Biochemist: The target is sulredoxin from unclassified Methanomassiliicoccales: MHKIKVAKMSEMPVGSMMGVEIEGNYILLANFDGKMYAMDGLCSHMAGRLWEGTLEGAVVRCPKHGSRFDVRSGEVVSQVKIPLIGKAKPMKTYQTVIEGEDVLIEI

The starting design is an 82-residue minibinder: SRLLRRFIDTYEAVRRFVIRLAREGKITPEQGREKLGELEAINDDVLNNNLSPREIVEAHDKLDRVLMEAIALAEARRRAQQ

Folding the sequences together gives this model.
């Protein structure tokens, strides 16, 4: 397990999110109430790019089929609009570390 | 890779859904064969070409498009039978 710098705090105002590609994986970074959270960036249902969706508080909504996840825990807050081929599953989260102005994640 | 494994699981889920629609008469057999052929082509591209992570995510977009088209076909057939 190692730490990788993924952003600067200045790039991430409160209430914002961004996607980063790390070692062939996509990670969602979200700033909720001044704290940085990191979660899988590709929705568990149809690999929707979560950073292209919406963030309301700690809850991100996938742009493809509308599943919602709490970025702090990765838990499903609400299911896809069209549950015909499966359901959204809980998302993996990553520990964040702040060093000065640098946002790092533990992988 | 985890991204590739995710693609495979999604491909199988969409494939099973299309088969079910055809078996239940919600799309025609010809429509089912067409969509299954499209899915197979997407899957072959991913498995036989050393795609980048970005390209594998784009392949997921193609699976989602086939899914949405299959749903639209089923809805159109349902409305026509009312």
């Amino acid at each position: 397990m190692h730490k990788i710098k993924v952003a600067k705090m200045s790039e991430m105002p409160v209430g914002s999110m961004m996607g980063v590609e790390i070692e062939g994986n996509y990670i969602l970074l979200a700033n909720f109430d001044g704290k940085m959270y990191a979660m899988d960036g590709l929705c568990s249902h149809m690999a929707g790019r979560l950073w292209e969706g919406t963030l309301e508080g700690a809850v991100v909504r996938c742009p493809k089929h509308g599943s919602r996840f709490d970025v702090r825990s990765g838990e499903v807050v609400s299911q896809v609009k069209i549950p015909l081929i499966g359901k959204a599953k809980p998302m993996k989260t990553y520990q964040t570390v702040i060093e000065g102005e640098d946002v790092l994640i533990e992988i | 890779s985890r991204l590739l494994r995710r693609f495979i699981d999604t491909y199988e889920a969409v494939r099973r859904f299309v088969i079910r629609l055809a078996r239940e008469g919600k799309i025609t057999p010809e429509q089912g064969r067409e969509k299954l052929g499209e899915l197979e082509a997407i899957n072959d591209d991913v498995l036989n070409n050393n795609l980048s992570p970005r390209e594998i995510v784009e392949a997921h977009d193609k699976l989602d498009r086939v899914l949405m088209e299959a749903i639209a076909l089923a809805e159109a057939r349902r409305r026509a039978q009312q």

Where does it sit?

Structural biologist: Its first and third helices cover a site made mostly of target loops, including Leu42 to Ala47, Arg49, Lys64, His65, Leu84 and Ile85, along with strand residues such as Tyr26 and Asp40. All structures and binding effects here are computed predictions, and none is measured.

Biochemist: The first mutant has phenylalanine in place of Ala13, in the binder's first helix. What happens?

Structural biologist: Predicted binding is stronger, and this becomes the running best. Alanine only grazes the target's Ile85, whereas the ring rests against Ile85 and Gly86, probably covering exposed nonpolar surface. That apparently outweighs the packing lost between binder Phe17 and target Ile85, and between binder Ile71 and target Leu84.

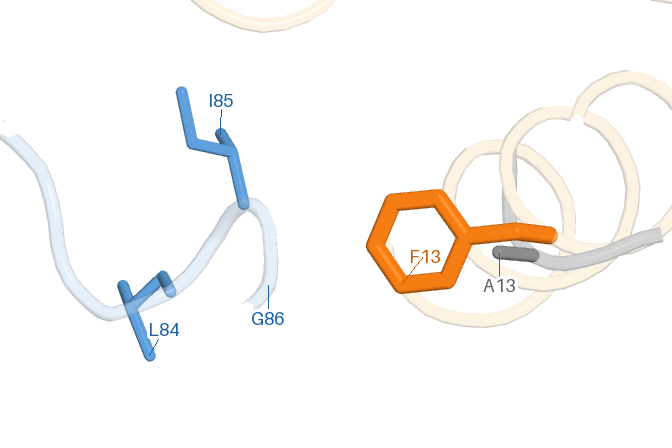
Phenylalanine in place of Ala13 near target Leu84, Ile85 and Gly86, with the old side chain gray, the new one orange and target residues blue. Each close-up shows one of several predicted models, with close polar atoms joined by dashes; some don't hold up in repeat predictions, and the text doesn't count them.

Biochemist: And glutamine in place of Met68, in the third helix?

Structural biologist: Predicted affinity decreases, so methionine stays. Both lie against the target's His65, and glutamine adds a hydrogen bond to it. That bond may not repay the cost of taking an amide out of water.

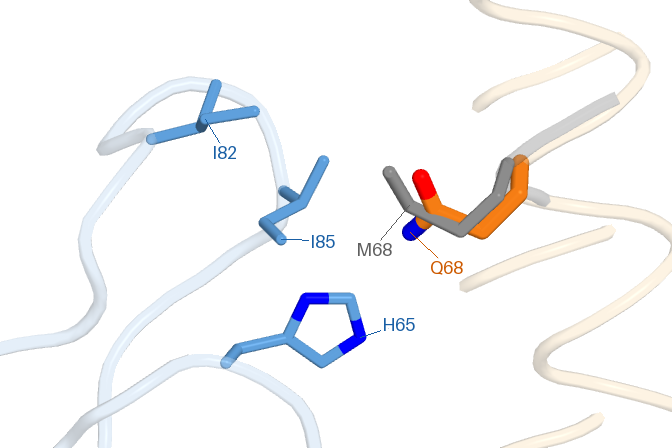
Glutamine in place of Met68, with target His65, Ile82 and Ile85.

Biochemist: What about serine in place of Arg6, with alanine in place of Asp61?

Structural biologist: The mutant is far less likely to bind, by the model, and is dropped. It has no reliable placement on the target. In the running best, Arg6 hydrogen-bonds to the backbone of target Cys43, and Asp61 forms salt bridges with target Arg49 and Lys64. Serine may be too short and alanine has no charge, so either could be responsible.

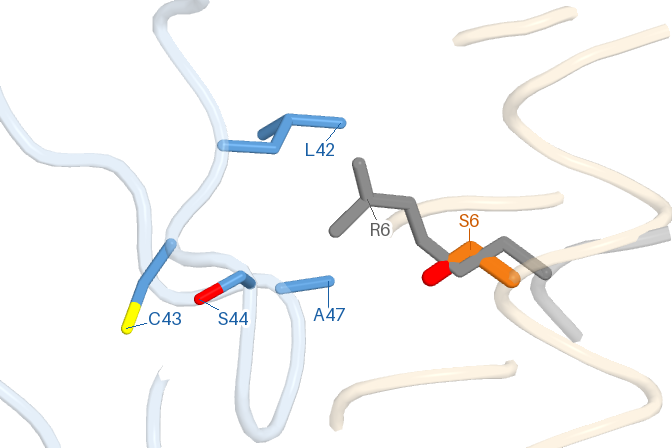
Serine in place of Arg6, laid onto the earlier pose, with target Leu42, Cys43, Ser44 and Ala47.

Biochemist: Suppose we have glutamine in place of Arg6 and isoleucine in place of Thr10?

Structural biologist: The predicted effect is positive, and both edits join the running best. Glutamine keeps the backbone bond to target Cys43, while isoleucine offers target Met46 a greasier partner than threonine, plausibly a better match. Binder Pro53 also gains contact with target Tyr26, though binder Arg2 loses a hydrogen bond to target Asn25. Neither edit can be credited alone.

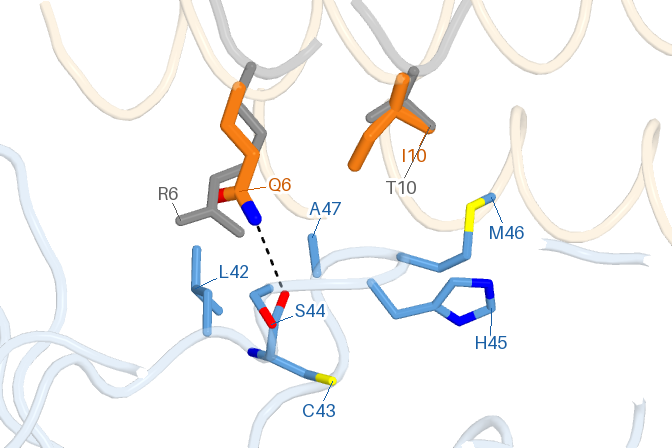
Glutamine in place of Arg6 and isoleucine in place of Thr10, beside target Leu42 to Ala47.

Biochemist: How do tyrosine in place of Arg2 and valine in place of Arg54 fare?

Structural biologist: Predicted binding is weaker, so both arginines remain. Tyrosine leans on target Asn25 but gives up Arg2's salt bridge to Asp40 and hydrogen bond to Tyr94. Position 54 bonds to target Tyr26 through its backbone either way, making Arg2 the likelier source of the loss.

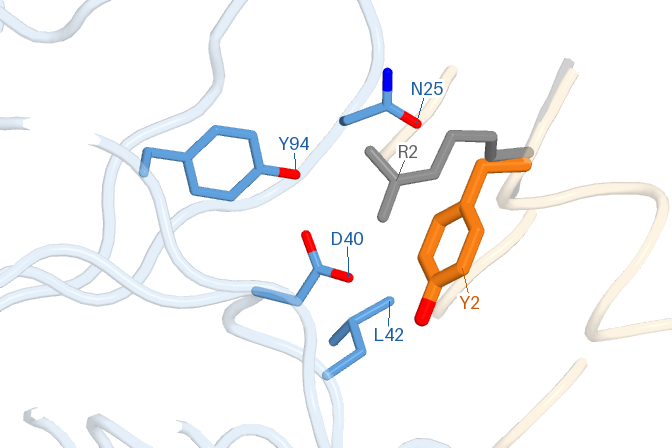
Tyrosine in place of Arg2, with target Asn25, Asp40, Leu42 and Tyr94.

Biochemist: And phenylalanine in place of Leu63, plus leucine in place of Met68?

Structural biologist: The predicted effect is negative, and neither is kept. Position 63 still just brushes target Met46, and position 68 still meets target His65, so the contacts don't explain it. Methionine's flexibility may suit His65 better than branched leucine.

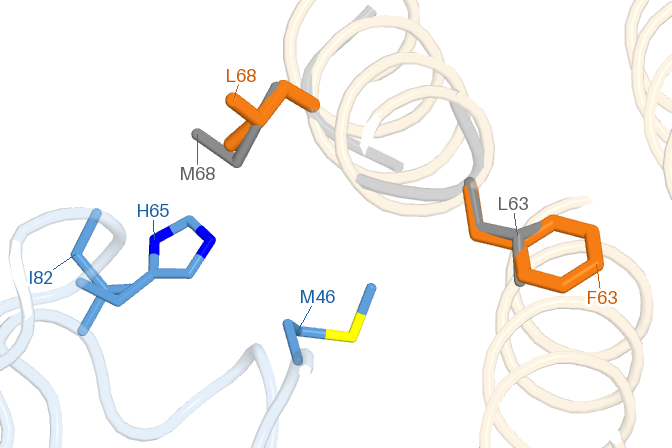
Phenylalanine in place of Leu63 and leucine in place of Met68, with target Met46, His65 and Ile82.

Biochemist: What comes of phenylalanine in place of His60 and alanine in place of Arg65?

Structural biologist: Predicted affinity is about the same, and the running best stands. Either ring at position 60 sits on target Ala47, while binder position 65 makes no lasting contact as arginine or alanine.

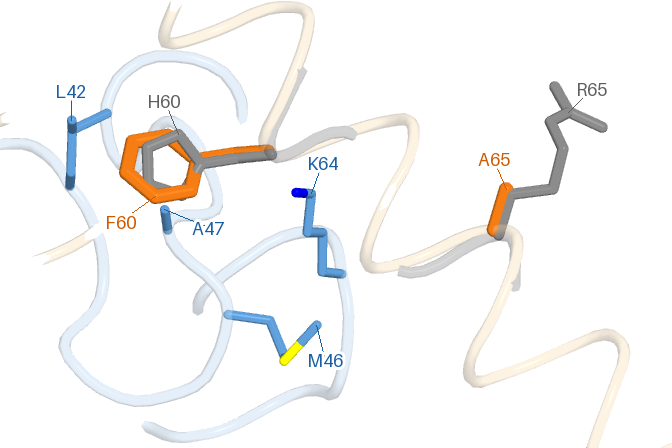
Phenylalanine in place of His60 and alanine in place of Arg65, with target Leu42, Met46, Ala47 and Lys64.

Biochemist: And lysine in place of Arg15, again with phenylalanine in place of His60?

Structural biologist: Predicted binding hardly changes, so neither is adopted. Position 15 keeps its charge and still doesn't engage the target, and phenylalanine takes over histidine's contact with target Ala47.

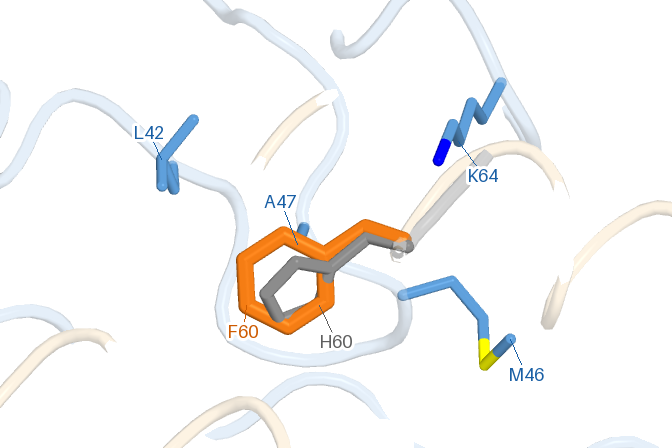
Phenylalanine in place of His60, with target Leu42, Met46, Ala47 and Lys64.

Biochemist: What about methionine in place of Leu3, with glutamine in place of Val57?

Structural biologist: By the model, this mutant is less likely to bind, and it is set aside. Methionine settles against target Tyr26 and Leu42, which leucine only skims. Glutamine hydrogen-bonds to target Arg49 but loses valine's packing on Tyr26 and Leu42, and binder Pro53 and Arg54 lose their contacts with Tyr26. That patch may prefer a nonpolar residue at 57.

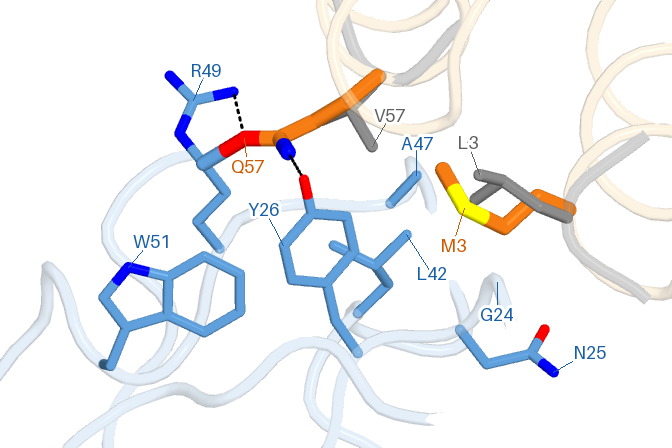
Methionine in place of Leu3 and glutamine in place of Val57, with target residues including Tyr26, Leu42 and Arg49.

Biochemist: What does phenylalanine in place of His60 do alone?

Structural biologist: The predicted effect is neutral, and histidine stays. Both rings cover target Ala47, which suggests histidine's polar nitrogens matter little here.

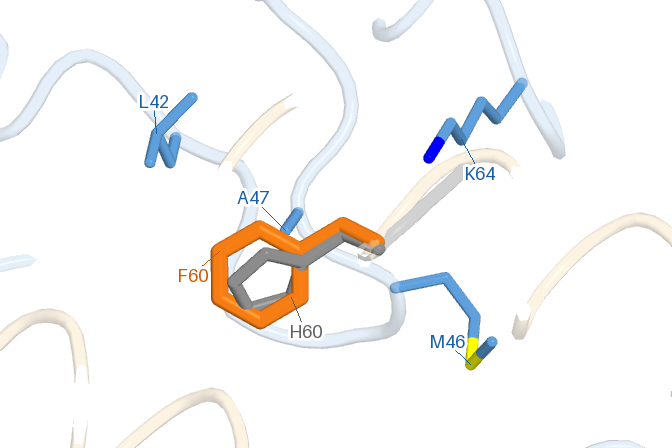
Phenylalanine in place of His60, near target Met46 and Ala47.

Biochemist: And tryptophan in place of Phe17, with isoleucine in place of Val57?

Structural biologist: Predicted affinity decreases sharply, so both are discarded. Tryptophan trades packing on target Leu84 for a hydrogen bond to its backbone and contact with Ile85. Isoleucine keeps valine's partners, but binder Pro53 leaves target Gly24 and binder Arg54 loses its backbone bond to target Tyr26. Extra bulk at either position could be shifting the helices.

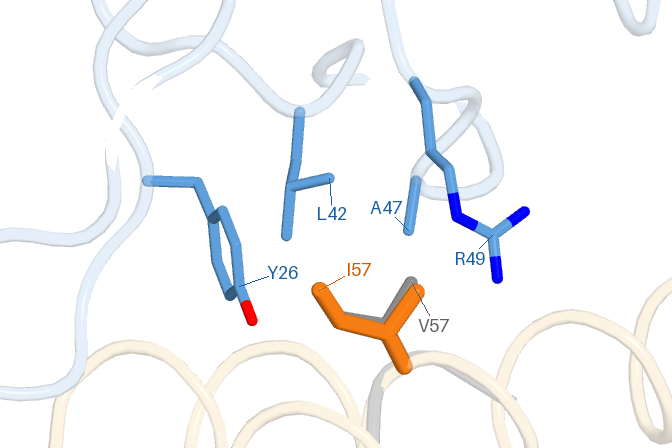
Isoleucine in place of Val57, with target Tyr26, Leu42, Ala47 and Arg49.

Biochemist: How about phenylalanine in place of Glu12?

Structural biologist: Predicted binding is essentially unchanged, and glutamate remains. Neither side chain holds a contact with the target, so the ring presumably has nothing to cover.

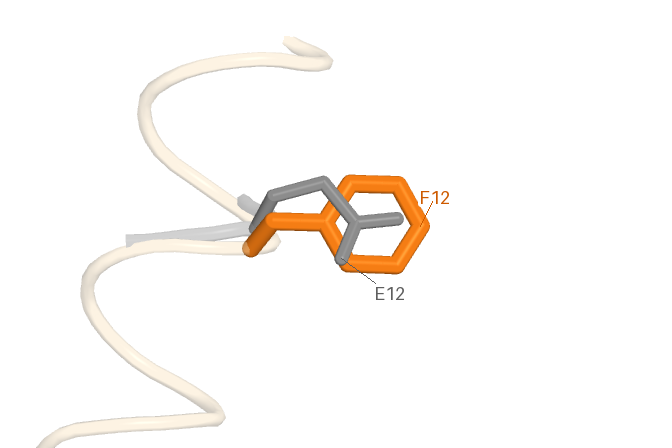
Phenylalanine in place of Glu12, with no target residue close enough to draw.

Biochemist: And tyrosine in place of both Pro53 and Val57?

Structural biologist: The predicted effect is strongly negative, leaving the running best as it is. Position 53 still touches target Glu21, Gly24 and Tyr26, while 57 keeps Tyr26 and Arg49 but loses Leu42. The rings may be too large to seat closely.

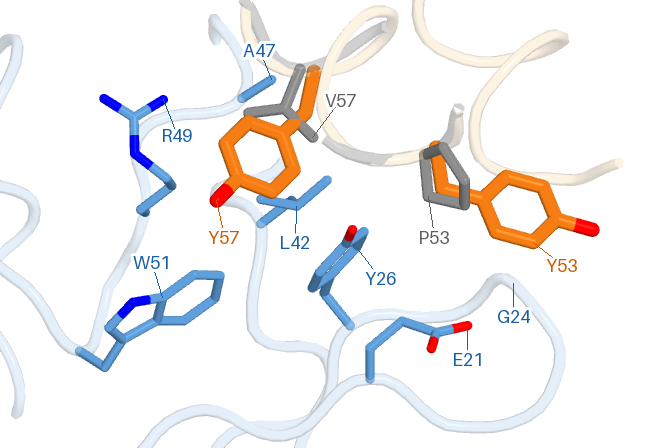
Tyrosine in place of Pro53 and Val57, with target residues including Gly24, Tyr26, Leu42 and Arg49.

Biochemist: What follows from valine in place of Ile10 and tyrosine in place of Asp61?

Structural biologist: Predicted binding is much weaker, and neither edit survives. No dependable pose emerges. Valine shortens the side chain facing target Met46, and tyrosine removes the charge paired with target Arg49 and Lys64. Both mutants lacking Asp61 lose their pose, which implicates that charge, although each carries another edit.

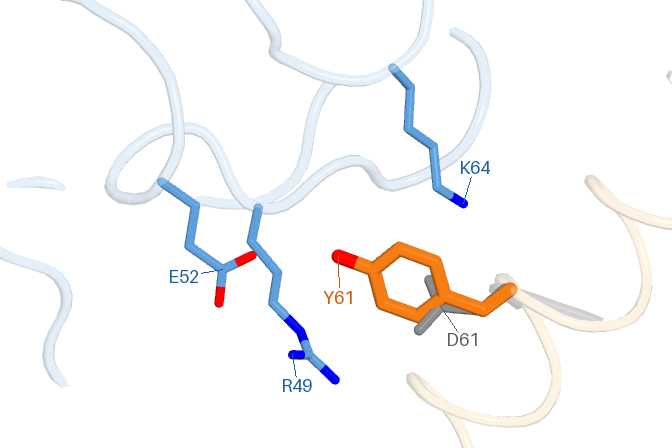
Tyrosine in place of Asp61, with target Arg49, Glu52 and Lys64.

Biochemist: And glutamate in place of Asp9, with leucine in place of Ile71?

Structural biologist: Predicted affinity increases, making this the running best. Position 71 moves from target Ile85 to Ile82, and binder Arg2 gains packing on target Asn25. Position 9 has no persistent contact either way, so leucine's fit is the likelier cause, though glutamate could also steady the helix.

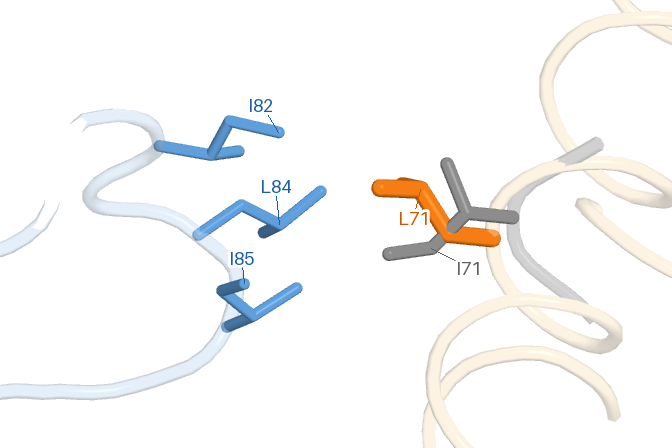
Leucine in place of Ile71, with target Ile82, Leu84 and Ile85.

Biochemist: What about aspartate in place of Ile10 and lysine in place of Phe13?

Structural biologist: Binding is predicted to be weaker, so neither is carried forward. Aspartate still touches target Met46. Lysine keeps target Ile85, loses Gly86 and comes near the similarly charged Lys89. Binder Asp64 and Leu67 also lose Met46, despite new contacts from His60 and Leu71. Charges probably suit this nonpolar surface poorly.

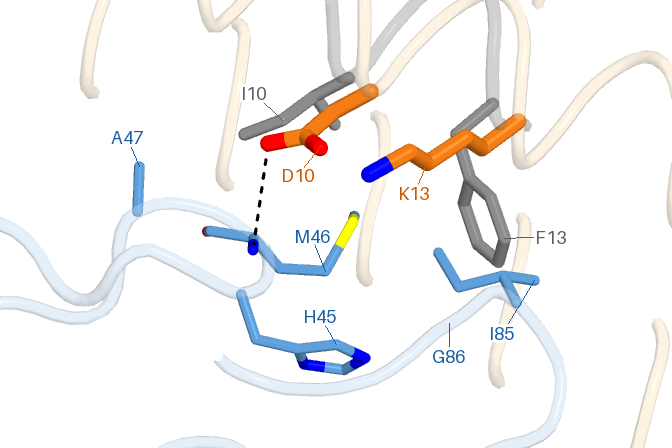
Aspartate in place of Ile10 and lysine in place of Phe13, with target residues including Met46, Ile85 and Gly86.

Biochemist: Which design is best overall?

Structural biologist: The one carrying Gln6, Glu9, Ile10, Phe13 and Leu71. Its predicted binding is far stronger than the starting design's, and its interface is modelled with confidence.

Its sequence is: SRLLRQFIEIYEFVRRFVIRLAREGKITPEQGREKLGELEAINDDVLNNNLSPREIVEAHDKLDRVLMEALALAEARRRAQQ

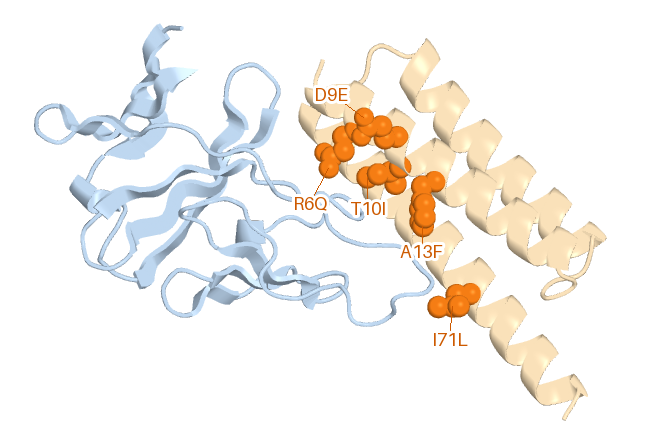
The final complex, with the target pale blue, the binder pale orange and side chains that differ from the start as orange spheres.

Biochemist: So what does this target want from a binder?

Structural biologist: The predictions favor nonpolar cover for the target's Met46 and its loop from Ile82 to Gly86, supplied by binder Ile10, Phe13, Val14, Phe17, Leu67 and Leu71. They also favor compact Val57 against target Tyr26 and Leu42, Pro53 against target Gly24, and Met68 against target His65.

Around these sit the binder's polar anchors: Asp61 for target Arg49 and Lys64, Arg2 for target Asp40, Gln6 for the backbone of target Cys43, and Asp64 for target His65. Binder position 60 accepts histidine or phenylalanine, and the edits at 12, 15 and 65 appear to matter little.

Allowing that most edits come in pairs, the predictions argue against removing the charge at binder position 2 or 61, putting charges at 10 and 13, adding bulk at 17, 53 or 57, and trading a nonpolar side chain for a hydrogen-bonding one at 57 or 68.